User: What is the target, and where does the antibody sit on it?

Expert: It is an acyl carrier protein from Bacteroidia, possibly just one domain of it. The site is a mostly helical surface with exposed aromatic side chains, bordered by charged residues and a loop.

User: The binder is an antibody Fv, and these are the sequences.

Target: MKYIENKFSRIFRYMGIFDHEIYSKASFKKDYEFNDFQFACLVFYIEKYFNVNISPEDYIHLDTVENTIEFVHCKLK

Starting design: VH: EVQLVQSGAEVKKPGESLKISCKGSGYTLTLDYVHWVRQAPGQRLEWMGSIDAEFSNPAYNQKFKDRFVFSLDTSVSTAYLQISSLKAEDTAVYYCARVKLLGLGYWGQGTTVTVSS VL: DIQMTQSPSSVSASVGDRVTITCSASQGISSFLNWYQQKPGKAPKLLIYHASYLQSGVPSRFSGSGSGTDFTLTISSLQPEDFATYYCQYFKLKNNTFGGGTKLEIK

A model of the two together, with the target as the first chain:
Amino acid sequence: MKYIENKFSRIFRYMGIFDHEIYSKASFKKDYEFNDFQFACLVFYIEKYFNVNISPEDYIHLDTVENTIEFVHCKLK
Amino acid sequence: EVQLVQSGAEVKKPGESLKISCKGSGYTLTLDYVHWVRQAPGQRLEWMGSIDAEFSNPAYNQKFKDRFVFSLDTSVSTAYLQISSLKAEDTAVYYCARVKLLGLGYWGQGTTVTVSS
Amino acid sequence: DIQMTQSPSSVSASVGDRVTITCSASQGISSFLNWYQQKPGKAPKLLIYHASYLQSGVPSRFSGSGSGTDFTLTISSLQPEDFATYYCQYFKLKNNTFGGGTKLEIK
């Protein structure tokens, strides 16, 4: 869905990940080397821009770009 | 730097209303939320809720869903807390605060509200 | 909703002492926990955010640790200016809860 993908592209730019560095299988921890602070920022940006709440028990699903986009897509339905 | 200046102390009677202002200056943050926190005399800090300054989207602590309204006037960089039908138990210091990184790093000086007959 | 239980409610200590304050969440909150210092008549001051990150300008004698449900604030060598009330906070942009506070008093 282009609406969700466009918002994620903006969030990733805030996180210092430019469009040419984004790919579906990329792991935030392993490929982008996010620490705990950067992951928390990602969660806050997602919650703000999609107007959702993500409980800590769901953070395991936010491991890769594609899984994170899918999680948000399911949350918005 | 970022400063939050709140309106002055209020002395009110039960049943009256008031509106506290919180004027910001400095730069706009990407996580631009205004939080409201109250502290009754001798009591703990109590989170009342927040409002997203970009989208004007409030979120209230369930305890404060009635009689408390958050609003914004972006033309003067000011957030408002409106309290209607004041009760004696609303006597407290009311703070506005804004996000710095992952915490409330910017605080107003507080507005003392006294509600007595 | 998530409840934050802070202990002790007060502590008496001397300058130079090591002081430890604890905070427990009613359910897992990952590391979304902050620590604040408040002196009488003043607004709270953010000390530590996201469990263990020291806010700019806060002395290095302050440290935070923990994840999940149990968190600790430590002052390694107490100074006269550290006598205040300390609050933990579960913090999210749309939902947060303060602990009950710990009053740190001079012995």

How should I read the residues and results?

Expert: Binder residues carry HC or LC, for heavy or light chain, and unprefixed residues belong to the target. Numbering is sequential along each chain. All structures and binding outcomes here are computed predictions, not assay measurements. Each step modifies the current lead, the best design so far, and is compared with it.

User: HC L102, in CDR-H3, rests against F37, A40 and F44. Is binding impaired by HC L102T?

Expert: Yes, it is predicted to be impaired. No reliable pose emerges. Threonine is shorter and more polar, so it probably covers this hydrophobic patch less well.

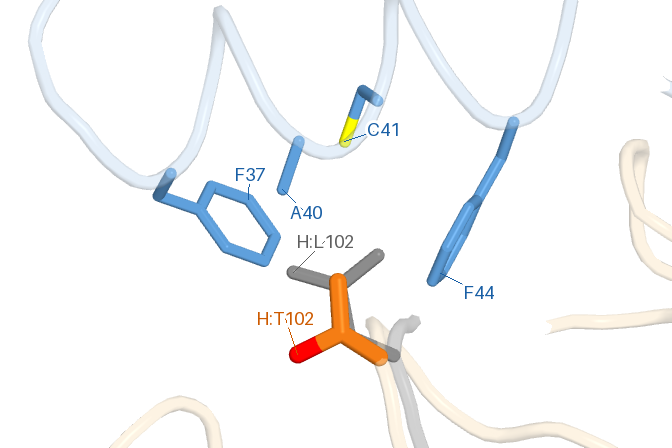
HC L102T with F37, A40, C41 and F44, showing the old side chain in gray, the new one in orange and target residues in blue. Each close-up shows one of several predicted models, with close polar atoms joined by dashes; a bond that most other predictions lack is treated as absent in the text.

User: LC Y53, in CDR-L2, lies against F37. How does LC Y53T compare with the current lead?

Expert: It probably underperforms in the predictions, and its placement is uncertain. A small side chain is unlikely to replace the broad contact between two aromatic rings.

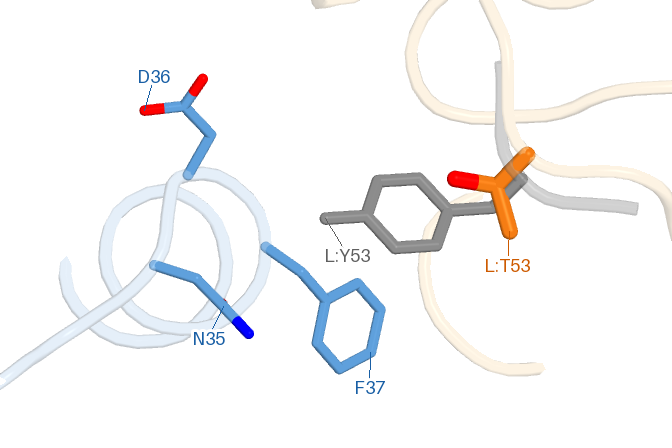
LC Y53T beside N35, D36 and F37.

User: LC K92, in CDR-L3, touches F44, forms a salt bridge with E47, and hydrogen-bonds to Y59 and the I54 backbone. Would LC K92L be a gain or a loss?

Expert: A large predicted loss, with no dependable pose. Leucine keeps a hydrocarbon surface but can form neither the salt bridge nor the hydrogen bonds, which likely explains the drop.

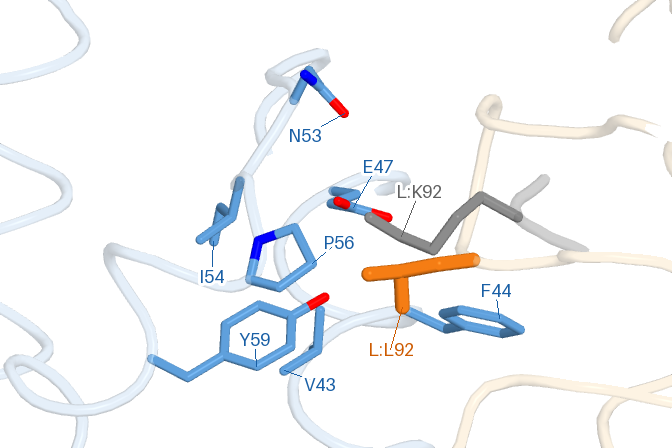
LC K92L overlaid on the earlier pose, with F44, E47, I54 and Y59.

User: HC L31, in CDR-H1, contacts F44 and Y45. Does HC L31F outperform the current lead?

Expert: Yes, it is predicted to bind better and is carried forward. Phenylalanine meets the same residues, and its wider, flat surface probably fits their rings more fully.

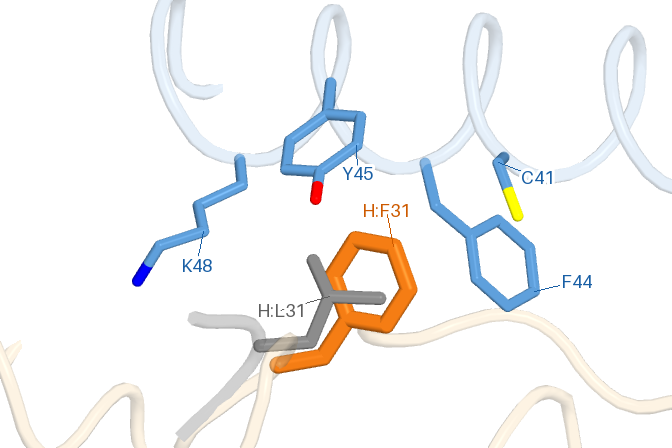
HC L31F with C41, F44, Y45 and K48.

User: HC F55, in CDR-H2, leans on the target's Y49. Does HC F55W impair binding?

Expert: Yes, severely, by prediction. The complex has no well-defined arrangement. Tryptophan is still aromatic, but its larger ring system may not fit beside Y49.

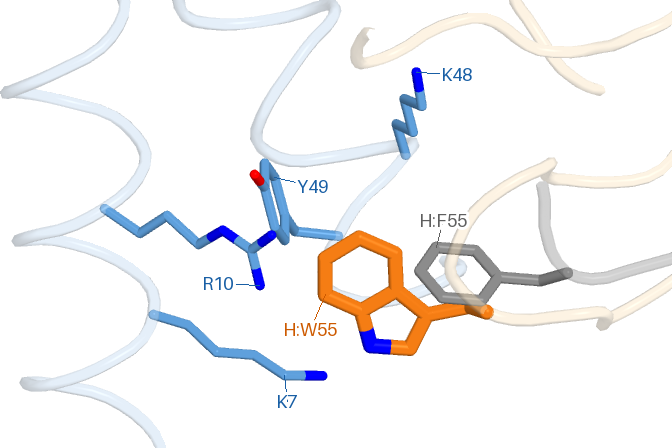
HC F55W near K7, R10, K48 and Y49.

User: HC F31 now sits against F44 and Y45. Evaluate HC F31I against the current lead.

Expert: It is expected to bind less well. Isoleucine still reaches both residues. Since phenylalanine beats both leucine and isoleucine, ring shape seems to matter beyond simple hydrophobicity.

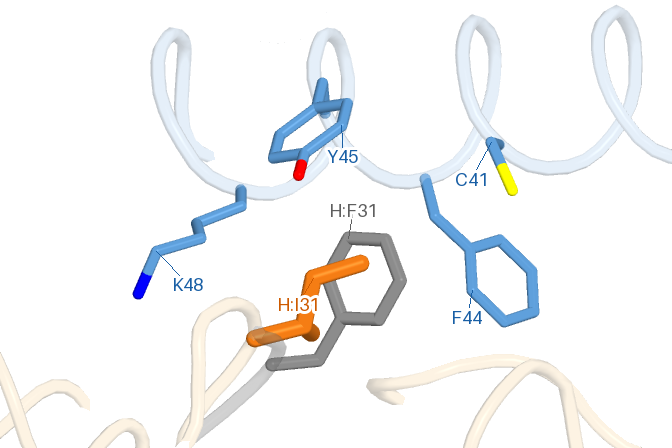
HC F31I with C41, F44, Y45 and K48.

User: HC Y33, in CDR-H1, lies along K48. Is HC Y33Q a gain or a loss?

Expert: A heavy loss in predicted binding, and the pose is unresolved. Lysine has a long hydrocarbon stem that can rest on a ring, and flexible, polar glutamine probably offers poor support.

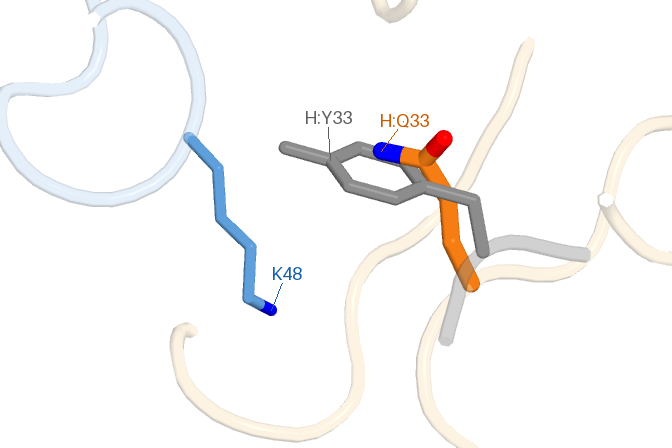
HC Y33Q overlaid on the earlier pose, with K48.

User: HC L102 meets F37, A40 and F44, while LC Y90, in CDR-L3, only grazes P56. Does combining HC L102Y and LC Y90K outperform the current lead?

Expert: No, it is predicted to underperform badly, without a trustworthy pose. Tyrosine might crowd the patch, or lysine might unsettle CDR-L3. Neither mutation can be blamed individually.

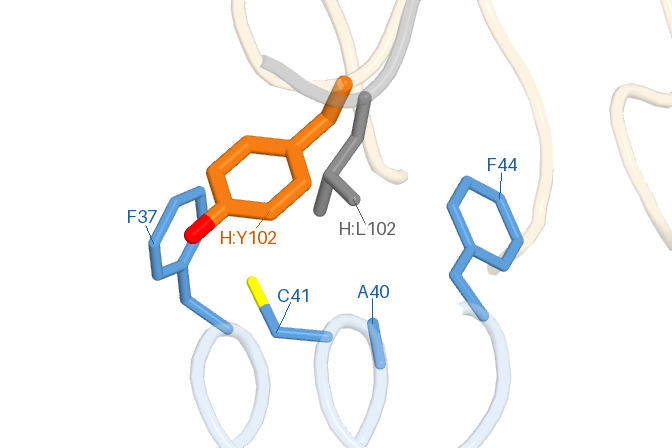
HC L102Y overlaid on the earlier pose, with F37, A40, C41 and F44.

User: LC F32, in CDR-L1, nestles among A40, V43, F44 and Y59. Is binding impaired by LC F32Y?

Expert: Yes, strongly impaired in the prediction. Tyrosine keeps A40, F44 and Y59 and adds a hydrogen bond to Y59. However, it loses V43, and LC S30 loses contact with Y59. Accommodating the hydroxyl probably shifts the ring out of a snug fit.

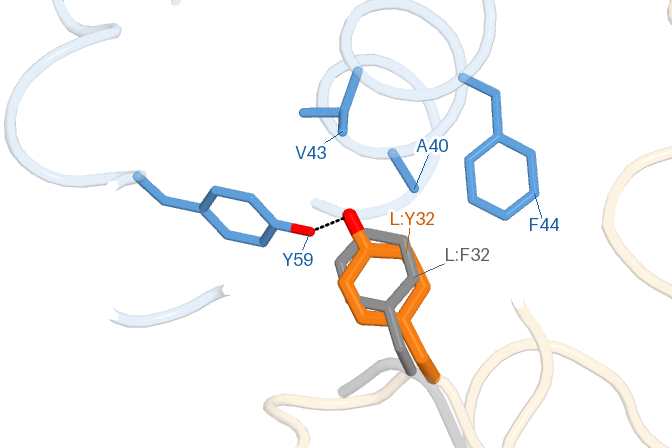
LC F32Y among A40, V43, F44 and Y59.

User: With LC F32 in that same pocket, how does LC F32I compare?

Expert: Its expected binding falls far below the current lead's, and no clear pose results. Isoleucine is hydrophobic, but probably too short and branched to span the space the ring fills.

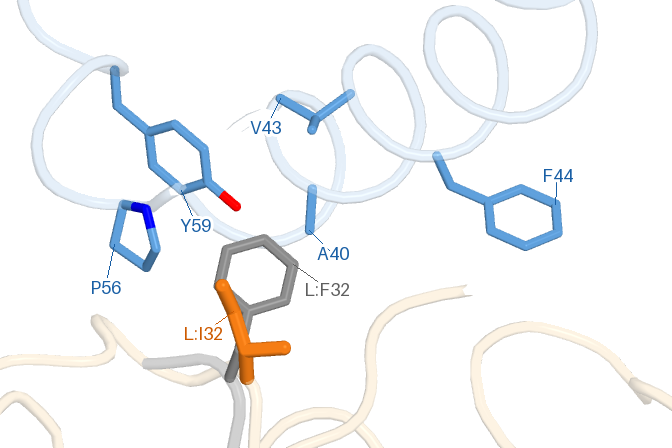
LC F32I with A40, V43, F44, P56 and Y59.

User: Back at HC Y33, which lies along K48, would HC Y33F be a gain or a loss?

Expert: A predicted gain, making this the current lead. The ring still contacts K48, although LC H50 loses its contact with D36. Together with the glutamine result, this suggests the ring is the useful part. The contacts don't show why removing the hydroxyl helps.

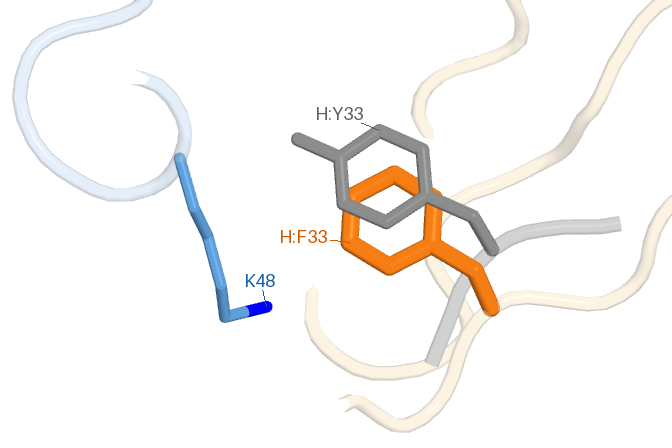
HC Y33F beside K48.

User: HC F33 now supports K48. Does HC F33R outperform the current lead?

Expert: No, modelled binding is far worse, with no settled pose. Arginine removes the aromatic ring and brings a positive charge near K48, which probably repels it.

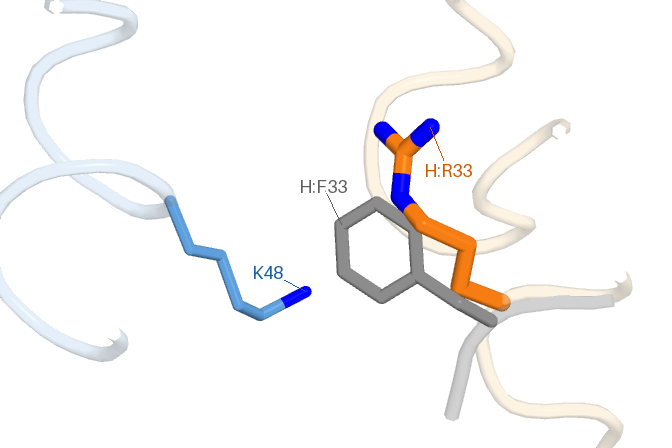
HC F33R overlaid on the earlier pose, with K48.

User: HC S56, in CDR-H2, has no consistent target contact, and HC L101, in CDR-H3, touches F37. Do HC S56G and HC L101P together impair binding?

Expert: Not at all. Predicted binding is enhanced, and both join the current lead. Proline keeps the F37 contact, while glycine makes no lasting contact. HC F31 gains C41, LC H50 regains D36, and HC L102 loses A40. Proline may stiffen its loop and glycine may ease a turn, but their contributions cannot be separated.

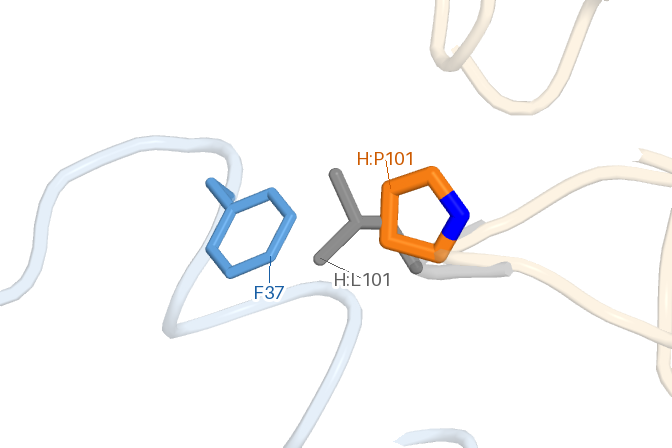
HC L101P beside F37.

User: LC K92 still touches F44 and bonds with E47, Y59 and the I54 backbone. Evaluate LC K92R.

Expert: It probably binds less well than the current lead, going by the prediction. Arginine retains the salt bridge and hydrogen bonds but loses F44. Keeping the charge likely explains why it costs less than leucine, while lysine's slimmer shape seems to fit better.

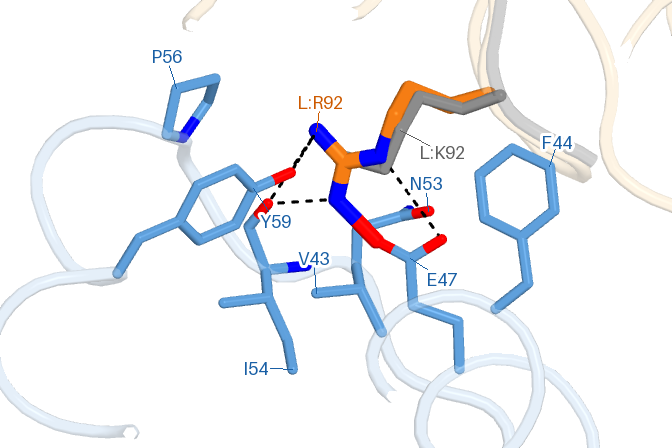
LC K92R with F44, E47, I54 and Y59.

User: In the updated lead, LC F32 still contacts A40, V43, F44 and Y59. Is LC F32Y a gain or a loss here?

Expert: A large predicted loss again. Tyrosine touches A40 and Y59 and hydrogen-bonds to Y59, but loses V43 and F44. LC S30 also loses Y59, and contact with C41 passes from HC F31 to HC L102. The added bond apparently cannot repay the disturbed packing.

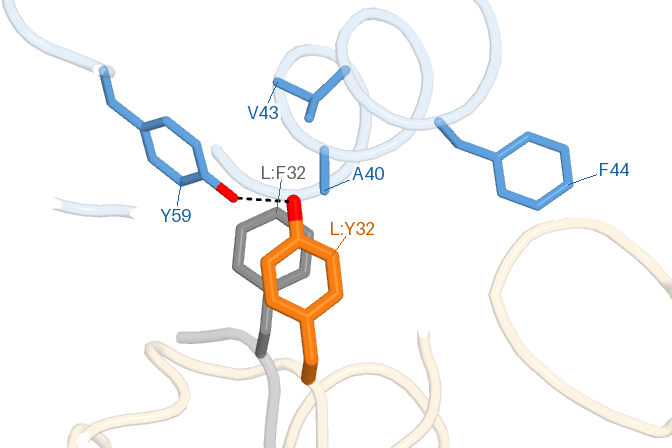
LC F32Y among A40, V43, F44 and Y59.

User: Given LC K92's contacts with F44, E47, I54 and Y59, does LC K92Y outperform the current lead?

Expert: No, it is expected to bind much worse, and its pose is uncertain. Tyrosine can donate a hydrogen bond but cannot form the salt bridge. Both uncharged replacements do very poorly, suggesting that this spot needs a positive charge.

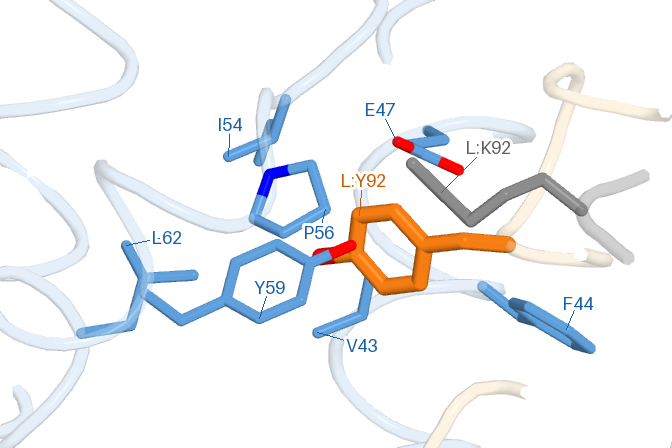
LC K92Y overlaid on the earlier pose, with F44, E47, I54 and Y59.

User: LC K94, in CDR-L3, hydrogen-bonds to N51 and the E47 backbone. Is binding impaired by LC K94R?

Expert: No, predicted binding is about the same, so the current lead keeps lysine. Arginine preserves both bonds and also rests against N51. Either long, positive side chain seems able to serve these partners.

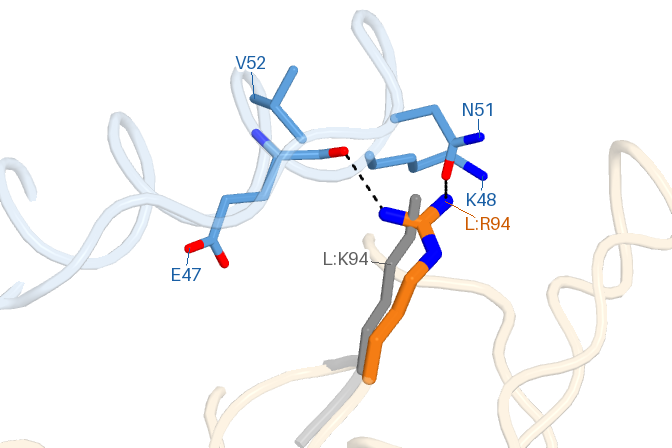
LC K94R with E47, K48, N51 and V52.

User: HC F31 contacts C41, F44 and Y45, while LC I29, in CDR-L1, just brushes P56. How do HC F31N and LC I29Y together compare with the current lead?

Expert: They are predicted to underperform by a wide margin, with no reliable pose. Asparagine gives up a ring that suits this patch, and tyrosine may distort CDR-L1. Either or both could be responsible.

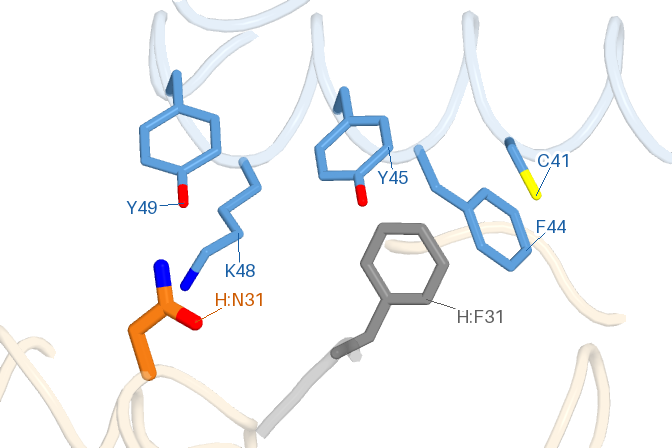
HC F31N overlaid on the earlier pose, with C41, F44, Y45, K48 and Y49.

User: Which design is best overall?

Expert: The one carrying HC L31F, HC Y33F, HC S56G and HC L101P, with the light chain unchanged. It is predicted to bind far better than the start, and its interface is modelled with confidence.

Final design: VH: EVQLVQSGAEVKKPGESLKISCKGSGYTLTFDFVHWVRQAPGQRLEWMGSIDAEFGNPAYNQKFKDRFVFSLDTSVSTAYLQISSLKAEDTAVYYCARVKPLGLGYWGQGTTVTVSS VL: DIQMTQSPSSVSASVGDRVTITCSASQGISSFLNWYQQKPGKAPKLLIYHASYLQSGVPSRFSGSGSGTDFTLTISSLQPEDFATYYCQYFKLKNNTFGGGTKLEIK

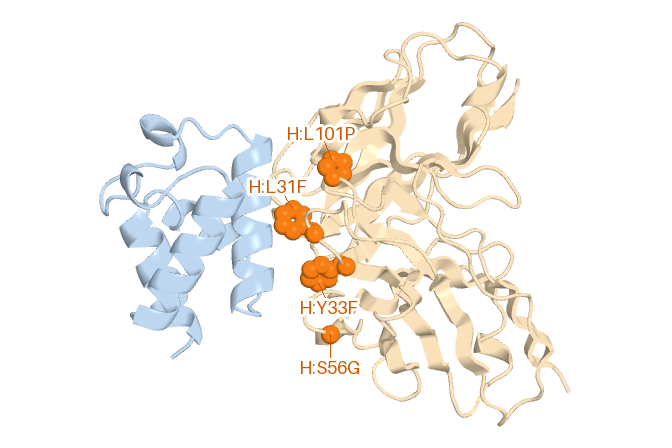
The final complex, with the target in pale blue, the binder in pale orange and side chains that differ from the start as orange spheres.

User: So what does this target want from a binder?

Expert: The predictions favor closely fitting nonpolar side chains over the helical surface. Phenylalanine is preferred at HC 31, against C41, F44 and Y45, and at LC 32, among A40, V43, F44 and Y59. Leucine at HC 102 bridges F37 and F44, tyrosine at LC 53 covers F37, and phenylalanine at HC 55 meets Y49. Proline at HC 101 and glycine at HC 56 are supported only as a pair.

Around that surface, they favor complementary charges. K48 rests on phenylalanine at HC 33 and forms salt bridges with HC D52 and HC E54, though those acids are not varied. LC 92 does best with lysine, which joins the E47 salt bridge and nearby hydrogen bonds to contact with F44. LC 94 accepts lysine or arginine.

The changes to avoid, by these predictions, are an uncharged residue at LC 92, glutamine or arginine at HC 33, threonine at HC 102 or LC 53, and isoleucine at HC 31 or LC 32. Enlarging a well-fitted ring, as with tryptophan at HC 55 or tyrosine at LC 32, is also disfavored, even when it adds a hydrogen bond.